Q: The target is redox-active disulfide protein 2 from Planctomycetia: MAKIQVLGTGCSKCGYLLKNAEAVVEERQAGDTVEKVDDIMEVLEFNPSALPALAIDGKVVSVGTVPSPTEIHQLIDQSNQRENL

The starting nanobody is: QVQLQESGGGLVQPGGSLRLSCIASGRTDRLLLMGWFRQVPGKERTFVSGILLDDDTTYYVNSVKGRFTISRDRAKNTVYLQMNSLKPEDTAVYYCAAIDRINDDMYWGQGTQVTVSS

Folding the sequences together gives this model.
Amino acid sequence: MAKIQVLGTGCSKCGYLLKNAEAVVEERQAGDTVEKVDDIMEVLEFNPSALPALAIDGKVVSVGTVPSPTEIHQLIDQSNQRENL
Amino acid sequence: QVQLQESGGGLVQPGGSLRLSCIASGRTDRLLLMGWFRQVPGKERTFVSGILLDDDTTYYVNSVKGRFTISRDRAKNTVYLQMNSLKPEDTAVYYCAAIDRINDDMYWGQGTQVTVSS
């Protein structure tokens, strides 16, 4: 359903963000995917203002922090609501 | 821990040229990349060009390829953006940026205005 991308080049915060995103995707069982984007050029094409960043369906929704699983659930729900419009 | 100072912006006519400079100071020994973003008022800041500090590999967005050239002077911790064949759509505030290889921290300069107008 949603494509979730974790943007960063391998820092510890990037690792925690990836683990949180993976846990949320597993808990939701909604066919979502999560991947890490760690090639610097691919990361920069998202135009992040800070790293690590979280993108959902190609749109950056969080920068410079490690959202909790609860916050990631909310971000996915918000992305789905935009899709229904 | 990293300070960036831009210079070189200004007003030019279409087809003109400008050279931007960015001097890095502080903890520069851990930087992965230096580069340039630009922002038009009311729009998001977007990537323009970057250079990897280990091997000088360069990157450009398609809209500036062949017109802009990024380079650096290792001795001065300075990165340059040579902007040729400038177009009105290149008008923006240009920000120098740096990315720390350890924590992915991003550092930004103050911005320098580039205006391309006839």
């Amino acid at each position: 359903m949603a494509k979730i991308q974790v943007l960063g080049t391998g820092c510890s915060k990037c690792g925690y963000l990836l683990k949180n995103a993976e846990a949320v995707v597993e808990e939701r069982q909604a066919g979502d995917t999560v991947e890490k984007v760690d090639d610097i050029m691919e990361v920069l094409e998202f135009n992040p203002s800070a790293l690590p960043a979280l993108a959902i369906d190609g749109k950056v929704v969080s920068v410079g922090t490690v959202p909790s699983p609860t916050e990631i659930h909310q971000l996915i729900d918000q992305s789905n609501q935009r899709e229904n419009l | 821990q990293v300070q960036l100072q831009e210079s070189g912006g200004g007003l030019v006519q279409p087809g003109g040229s400008l050279r931007l400079s960015c001097i890095a100071s502080g903890r520069t020994d851990r930087l992965l990349l230096m580069g340039w973003f630009r922002q038009v008022p009311g729009k998001e800041r977007t990537f323009v060009s970057g250079i990897l500090l280990d091997d000088d590999t360069t990157y450009y967005v398609n809209s500036v390829k062949g017109r802009f050239t990024i380079s650096r002077d290792r001795a001065k911790n300075t990165v340059y953006l040579q902007m040729n064949s400038l177009k009105p759509e290149d008008t923006a505030v240009y920000y120098c940026a740096a990315i720390d290889r350890i924590n992915d921290d991003m550092y930004w300069g103050q911005g320098t205005q580039v205006t391309v107008s006839s």

A: The structures and binding effects here are model predictions, so experiments might show something different.

Q: Numbering the nanobody sequentially, do asparagine 103 to threonine and aspartate 105 to glutamine improve binding?

A: Yes, an improvement is predicted, and this becomes the running best. Contacts don't explain it: in CDR3, position 103 still only grazes the target's Cys11, and 105 makes no lasting contact.

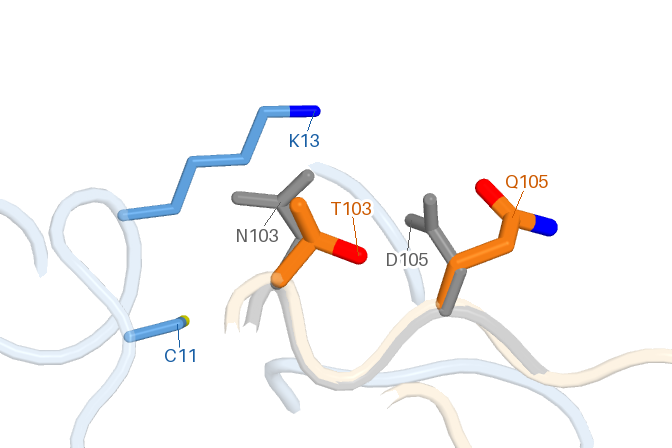
Asparagine 103 to threonine and aspartate 105 to glutamine, old side chains gray and new orange, with target Cys11 and Lys13 in blue. Only one of the repeated predictions is pictured each time, with dashes for its possible hydrogen bonds; the description keeps to bonds found in a majority of the models.

Q: Would you expect aspartate 104 to methionine to help?

A: No, it should hinder engagement. Methionine keeps this CDR3 position against target Thr9, Cys11 and Leu51, but loses aspartate's hydrogen bonds to Thr9's backbone and side chain, apparently without compensation.

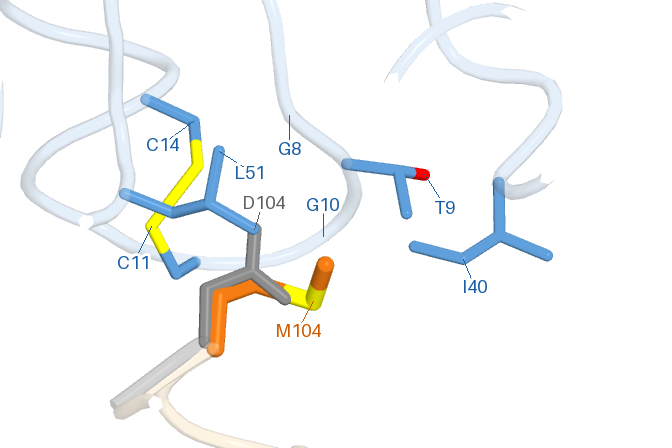
Aspartate 104 to methionine, beside target Thr9, Cys11 and Leu51.

Q: Would I be glad or sorry to order isoleucine 99 to valine with aspartate 104 to methionine?

A: Probably sorry; predicted binding gets far worse. CDR3's Ile99 normally rests against target Ile40, and methionine cannot reproduce Asp104's hydrogen bonds. No reliable bound arrangement emerges, so the new contacts are unknown.

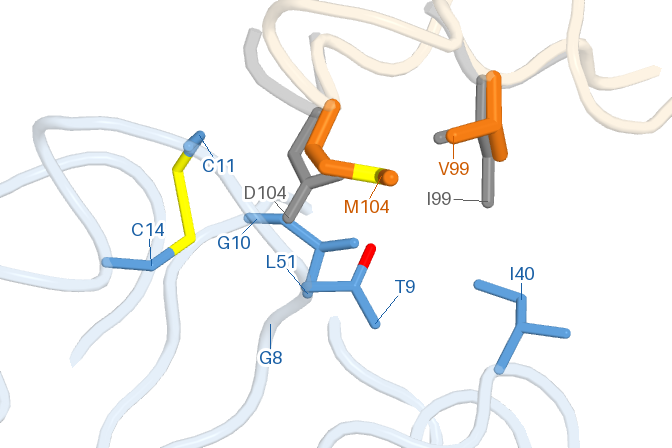
Isoleucine 99 to valine and aspartate 104 to methionine, with target Thr9, Ile40 and Leu51.

Q: Is binding better after tyrosine 59 to phenylalanine and threonine 103 to isoleucine, or not?

A: It's predicted to be far worse. Position 59, in CDR2, still meets target Met41, and 103 still grazes target Cys11. Both mutations remove a hydroxyl, but the contacts neither explain the drop nor single out either one.

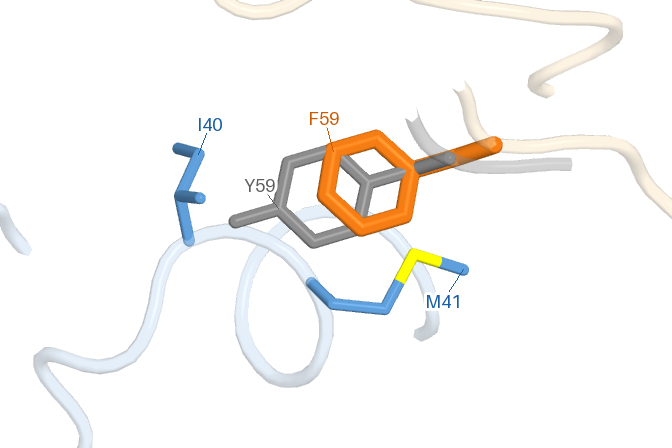
Tyrosine 59 to phenylalanine, near target Ile40 and Met41.

Q: After isoleucine 102 to serine and aspartate 104 to glutamate, how well does it bind?

A: Probably less well, by prediction. CDR3 position 102 only brushes target Cys11 either way. Glu104 keeps aspartate's contacts and adds target Gly8, but the binder's Met106 loses target Leu51, and its Trp108 loses a hydrogen bond to target Ser49's backbone. The longer acid may shift the loop, though neither mutation is isolated.

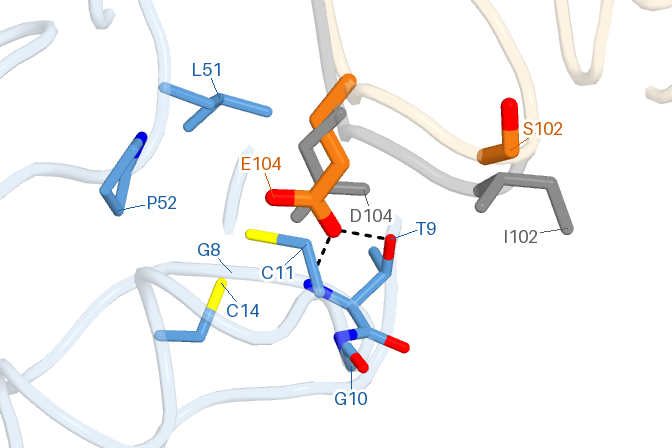
Isoleucine 102 to serine and aspartate 104 to glutamate, with target Gly8, Thr9, Cys11 and Leu51.

Q: How does glutamine 105 to aspartate stack up against the running best?

A: Roughly level in predicted binding, so Gln105 stays. Neither residue holds a contact with the target. This reversal suggests that Thr103 accounts for most of the first round's gain.

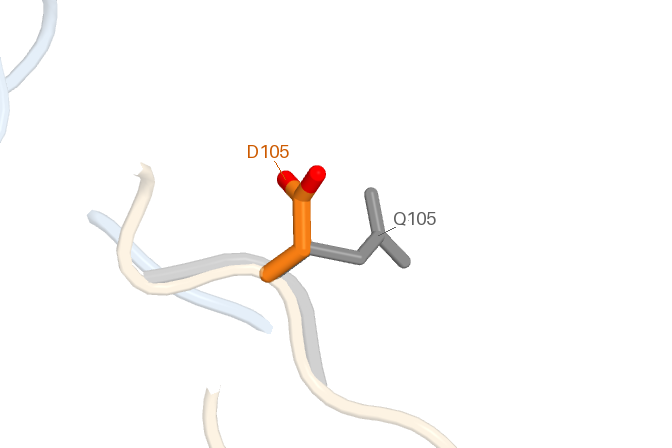
Glutamine 105 to aspartate, with no target residue close enough to draw.

Q: Does leucine 33 to valine represent an improvement?

A: Yes, a predicted improvement, and it becomes the running best. This CDR1 position keeps target Leu44 and adds Met41. The binder's Leu52 gains target Met41, its Ile99 gains Leu44, and its framework Phe47 trades Met41 for Glu45. A shorter hydrophobic side chain may let that target helix settle more snugly.

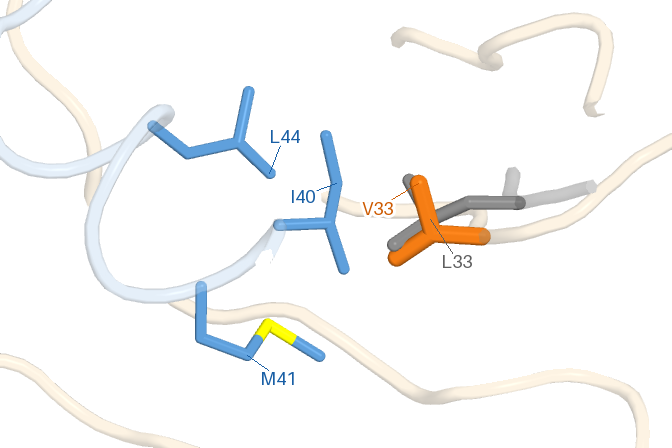
Leucine 33 to valine, with target Ile40, Met41 and Leu44.

Q: Would you expect valine 33 to leucine, plus aspartate 104 to leucine, to help?

A: No, I'd expect it to hinder engagement severely. It replaces both Val33, which fits against target Met41 and Leu44, and the hydrogen-bond partner of target Thr9. The variant's placement is too uncertain to describe contacts.

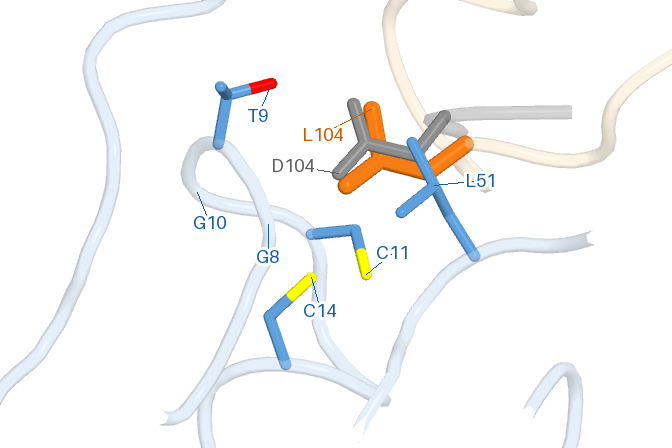
Aspartate 104 to leucine in the double mutant, with target Thr9, Cys11 and Leu51.

Q: And how would I feel about ordering aspartate 104 to leucine alone?

A: Probably indifferent; predicted binding is about unchanged, and Asp104 stays. Leucine gives up target Thr9 but keeps Cys11 and Leu51 and reaches Gly8 and Cys14. That extra packing, which methionine lacks, may offset the missing hydrogen bonds. The previous round's drop therefore points to Leu33, at least alongside Leu104.

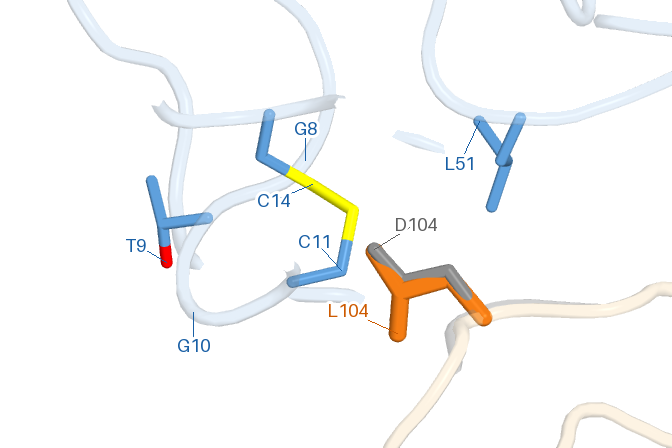
Aspartate 104 to leucine, with target Gly8, Cys11, Cys14 and Leu51.

Q: Is binding better after isoleucine 99 to arginine and threonine 103 to isoleucine, or not?

A: It's far worse in the prediction, with no dependable pose. Ile99 lies against target Ile40 and Leu44, a greasy patch that probably resists a long, charged side chain. Thr103 hardly reaches the target, but Ile103 also appears in an earlier large drop, so either could contribute.

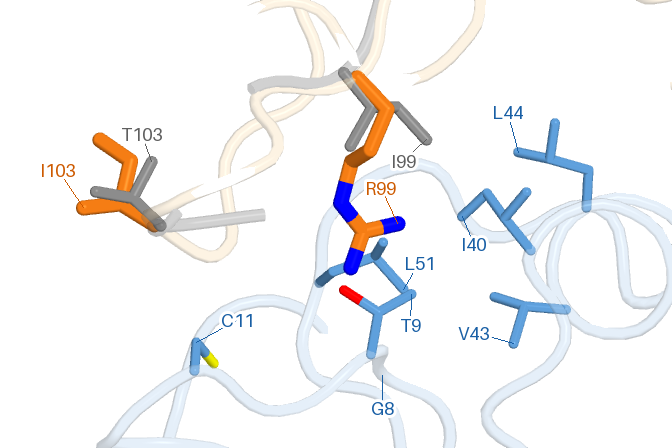
Isoleucine 99 to arginine and threonine 103 to isoleucine, laid onto the earlier pose, with target Cys11, Ile40 and Leu44.

Q: After isoleucine 102 to glutamate, how well does it bind?

A: About as well as before, by prediction, so Ile102 stays. Both residues only skim target Cys11, which may be why adding a charge matters little.

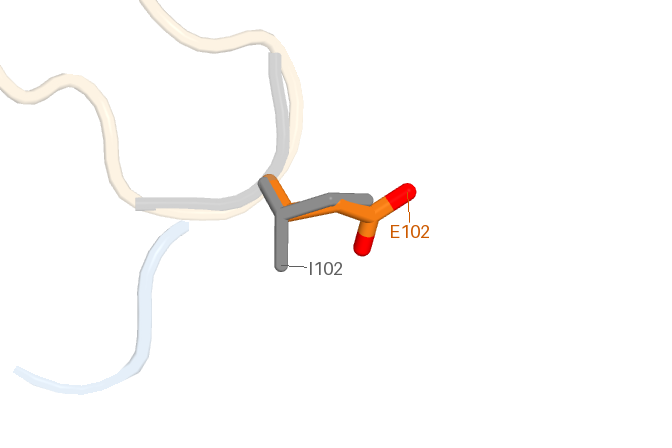
Isoleucine 102 to glutamate, with no target residue near enough to show.

Q: How does leucine 52 to valine compare with the running best?

A: Behind it in modelled binding. CDR2's Leu52 presses against target Met41, whereas valine scarcely reaches Ile40 or Met41. The binder's Val33 loses Met41 too, so valine seems too short to maintain this hydrophobic cluster.

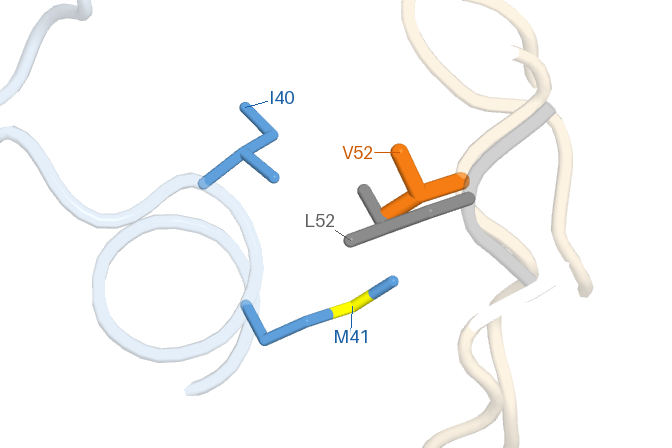
Leucine 52 to valine, near target Ile40 and Met41.

Q: Are glycine 50 to methionine and isoleucine 99 to leucine an improvement?

A: No, a large predicted regression, without a trustworthy pose. CDR2's Gly50 just brushes target Met41, and Ile99 meets target Ile40 and Leu44. Added bulk at 50 or altered branching at 99 could crowd the helix, but this round cannot separate them.

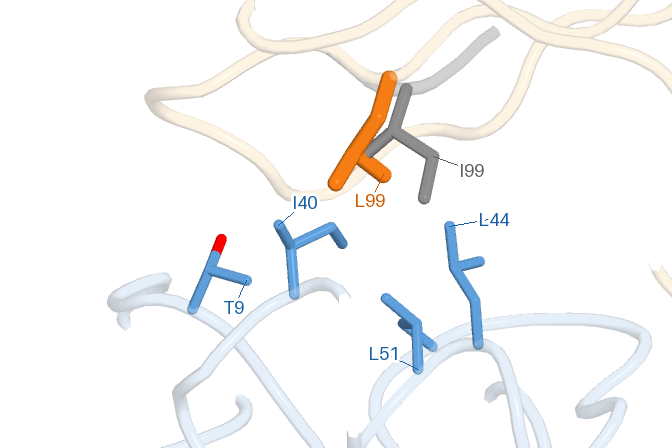
Isoleucine 99 to leucine, with target Ile40, Leu44 and Leu51.

Q: Would you expect leucine 52 to glutamate and tyrosine 59 to phenylalanine to help?

A: No, they're expected to hinder engagement. Glu52 trades target Met41 for Ile40 and brings its negative charge near target Asp39. In the running best, Tyr59 hydrogen-bonds to target Glu45; phenylalanine keeps the packing but lacks the hydroxyl for that bond. Either mutation could be costly.

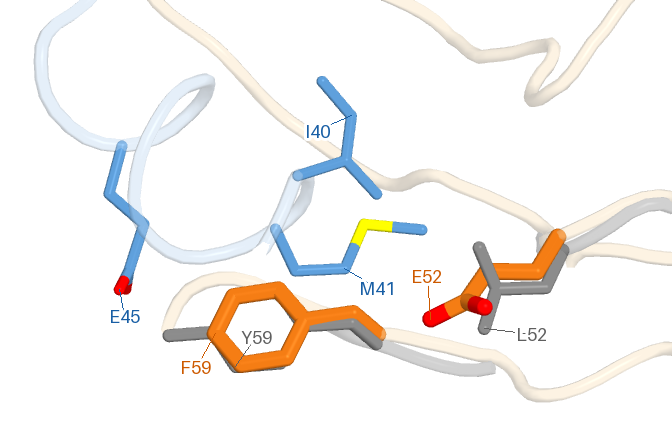
Leucine 52 to glutamate and tyrosine 59 to phenylalanine, with target Ile40, Met41 and Glu45.

Q: Is tyrosine 59 to asparagine worth ordering, binding-wise?

A: Not especially; computed binding is about unchanged, and Tyr59 stays. Asparagine no longer packs against target Glu45, but still hydrogen-bonds to it and touches Met41, so the ring seems dispensable. Meanwhile, the binder's Val33 gains target Ile40 and its Ile99 loses Leu44.

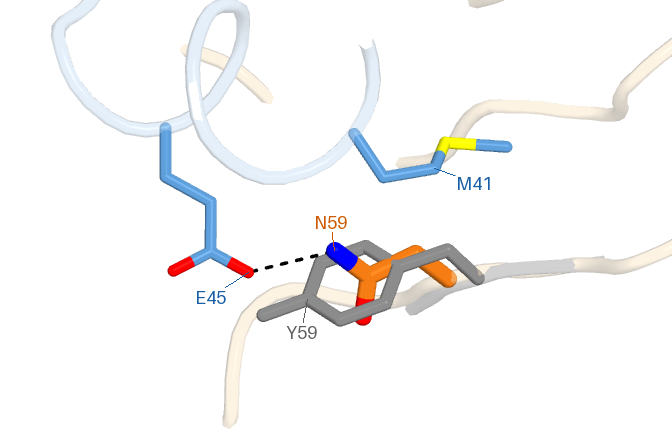
Tyrosine 59 to asparagine, beside target Met41 and Glu45.

Q: Is binding better after threonine 103 to asparagine and aspartate 104 to alanine, or not?

A: It's predicted to be worse. Position 103 still grazes target Cys11. Ala104 retains the packing but loses both hydrogen bonds to target Thr9, while the binder's Ile99 gains target Leu51. The lost bonds and the removal of Thr103 may both matter.

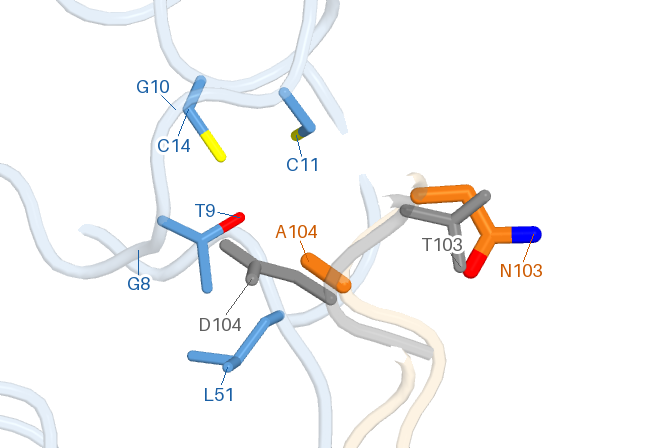
Threonine 103 to asparagine and aspartate 104 to alanine, with target Thr9, Cys11 and Leu51.

Q: After isoleucine 99 to valine alone, how well does it bind?

A: Better than before, by prediction, making it the running best. Val99 keeps target Ile40 and releases Leu44, while the binder's Val33 gains Ile40, perhaps because the helix has more room. The earlier, poorly ranked Val99 variant carries Met104 and Leu33, so context appears to matter.

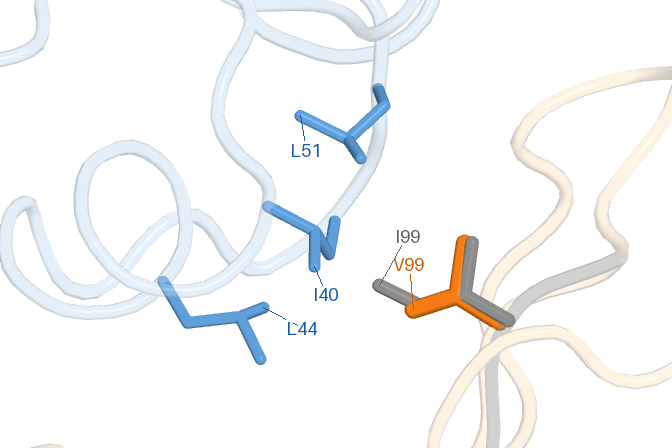
Isoleucine 99 to valine, with target Ile40, Leu44 and Leu51.

Q: Which design is best overall?

A: The one carrying Val33, Val99, Thr103 and Gln105, with a confidently modelled interface and far better predicted binding than the start: QVQLQESGGGLVQPGGSLRLSCIASGRTDRLLVMGWFRQVPGKERTFVSGILLDDDTTYYVNSVKGRFTISRDRAKNTVYLQMNSLKPEDTAVYYCAAVDRITDQMYWGQGTQVTVSS

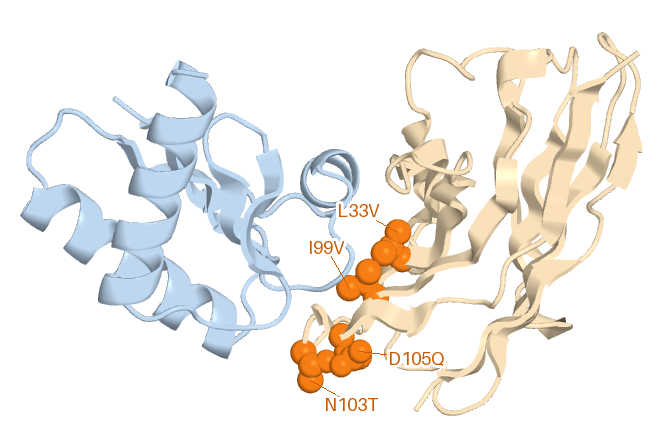
The final complex, target pale blue and binder pale orange, with side chains that differ from the start as orange spheres.

Q: What does this target want from a binder?

A: The predictions favor well-fitted hydrophobic side chains over the target's helical Ile40, Met41 and Leu44: leucines at binder positions 32 and 52, valines at 33 and 99, and framework phenylalanines at 37 and 47. At 59, tyrosine or asparagine can hydrogen-bond to target Glu45.

Along the target's loops, they favor hydrogen bonds from the binder's Asp104 to Thr9, its Phe47 backbone to Asn47, and its Trp108 to Ser49's backbone, with its Met106 covering target Pro48, Ala50 and Leu51. Leucine can substitute at 104 alongside Val33. Threonine seems preferred at 103, for unclear reasons, while 102 and 105 tolerate an acid.

They disfavor valine at 52 and methionine at 104. Met50, Glu52, Phe59, Arg99, Leu99, Ile103, Ser102, Glu104 and Ala104 in the binder also warrant caution, though each appears only in a paired mutation.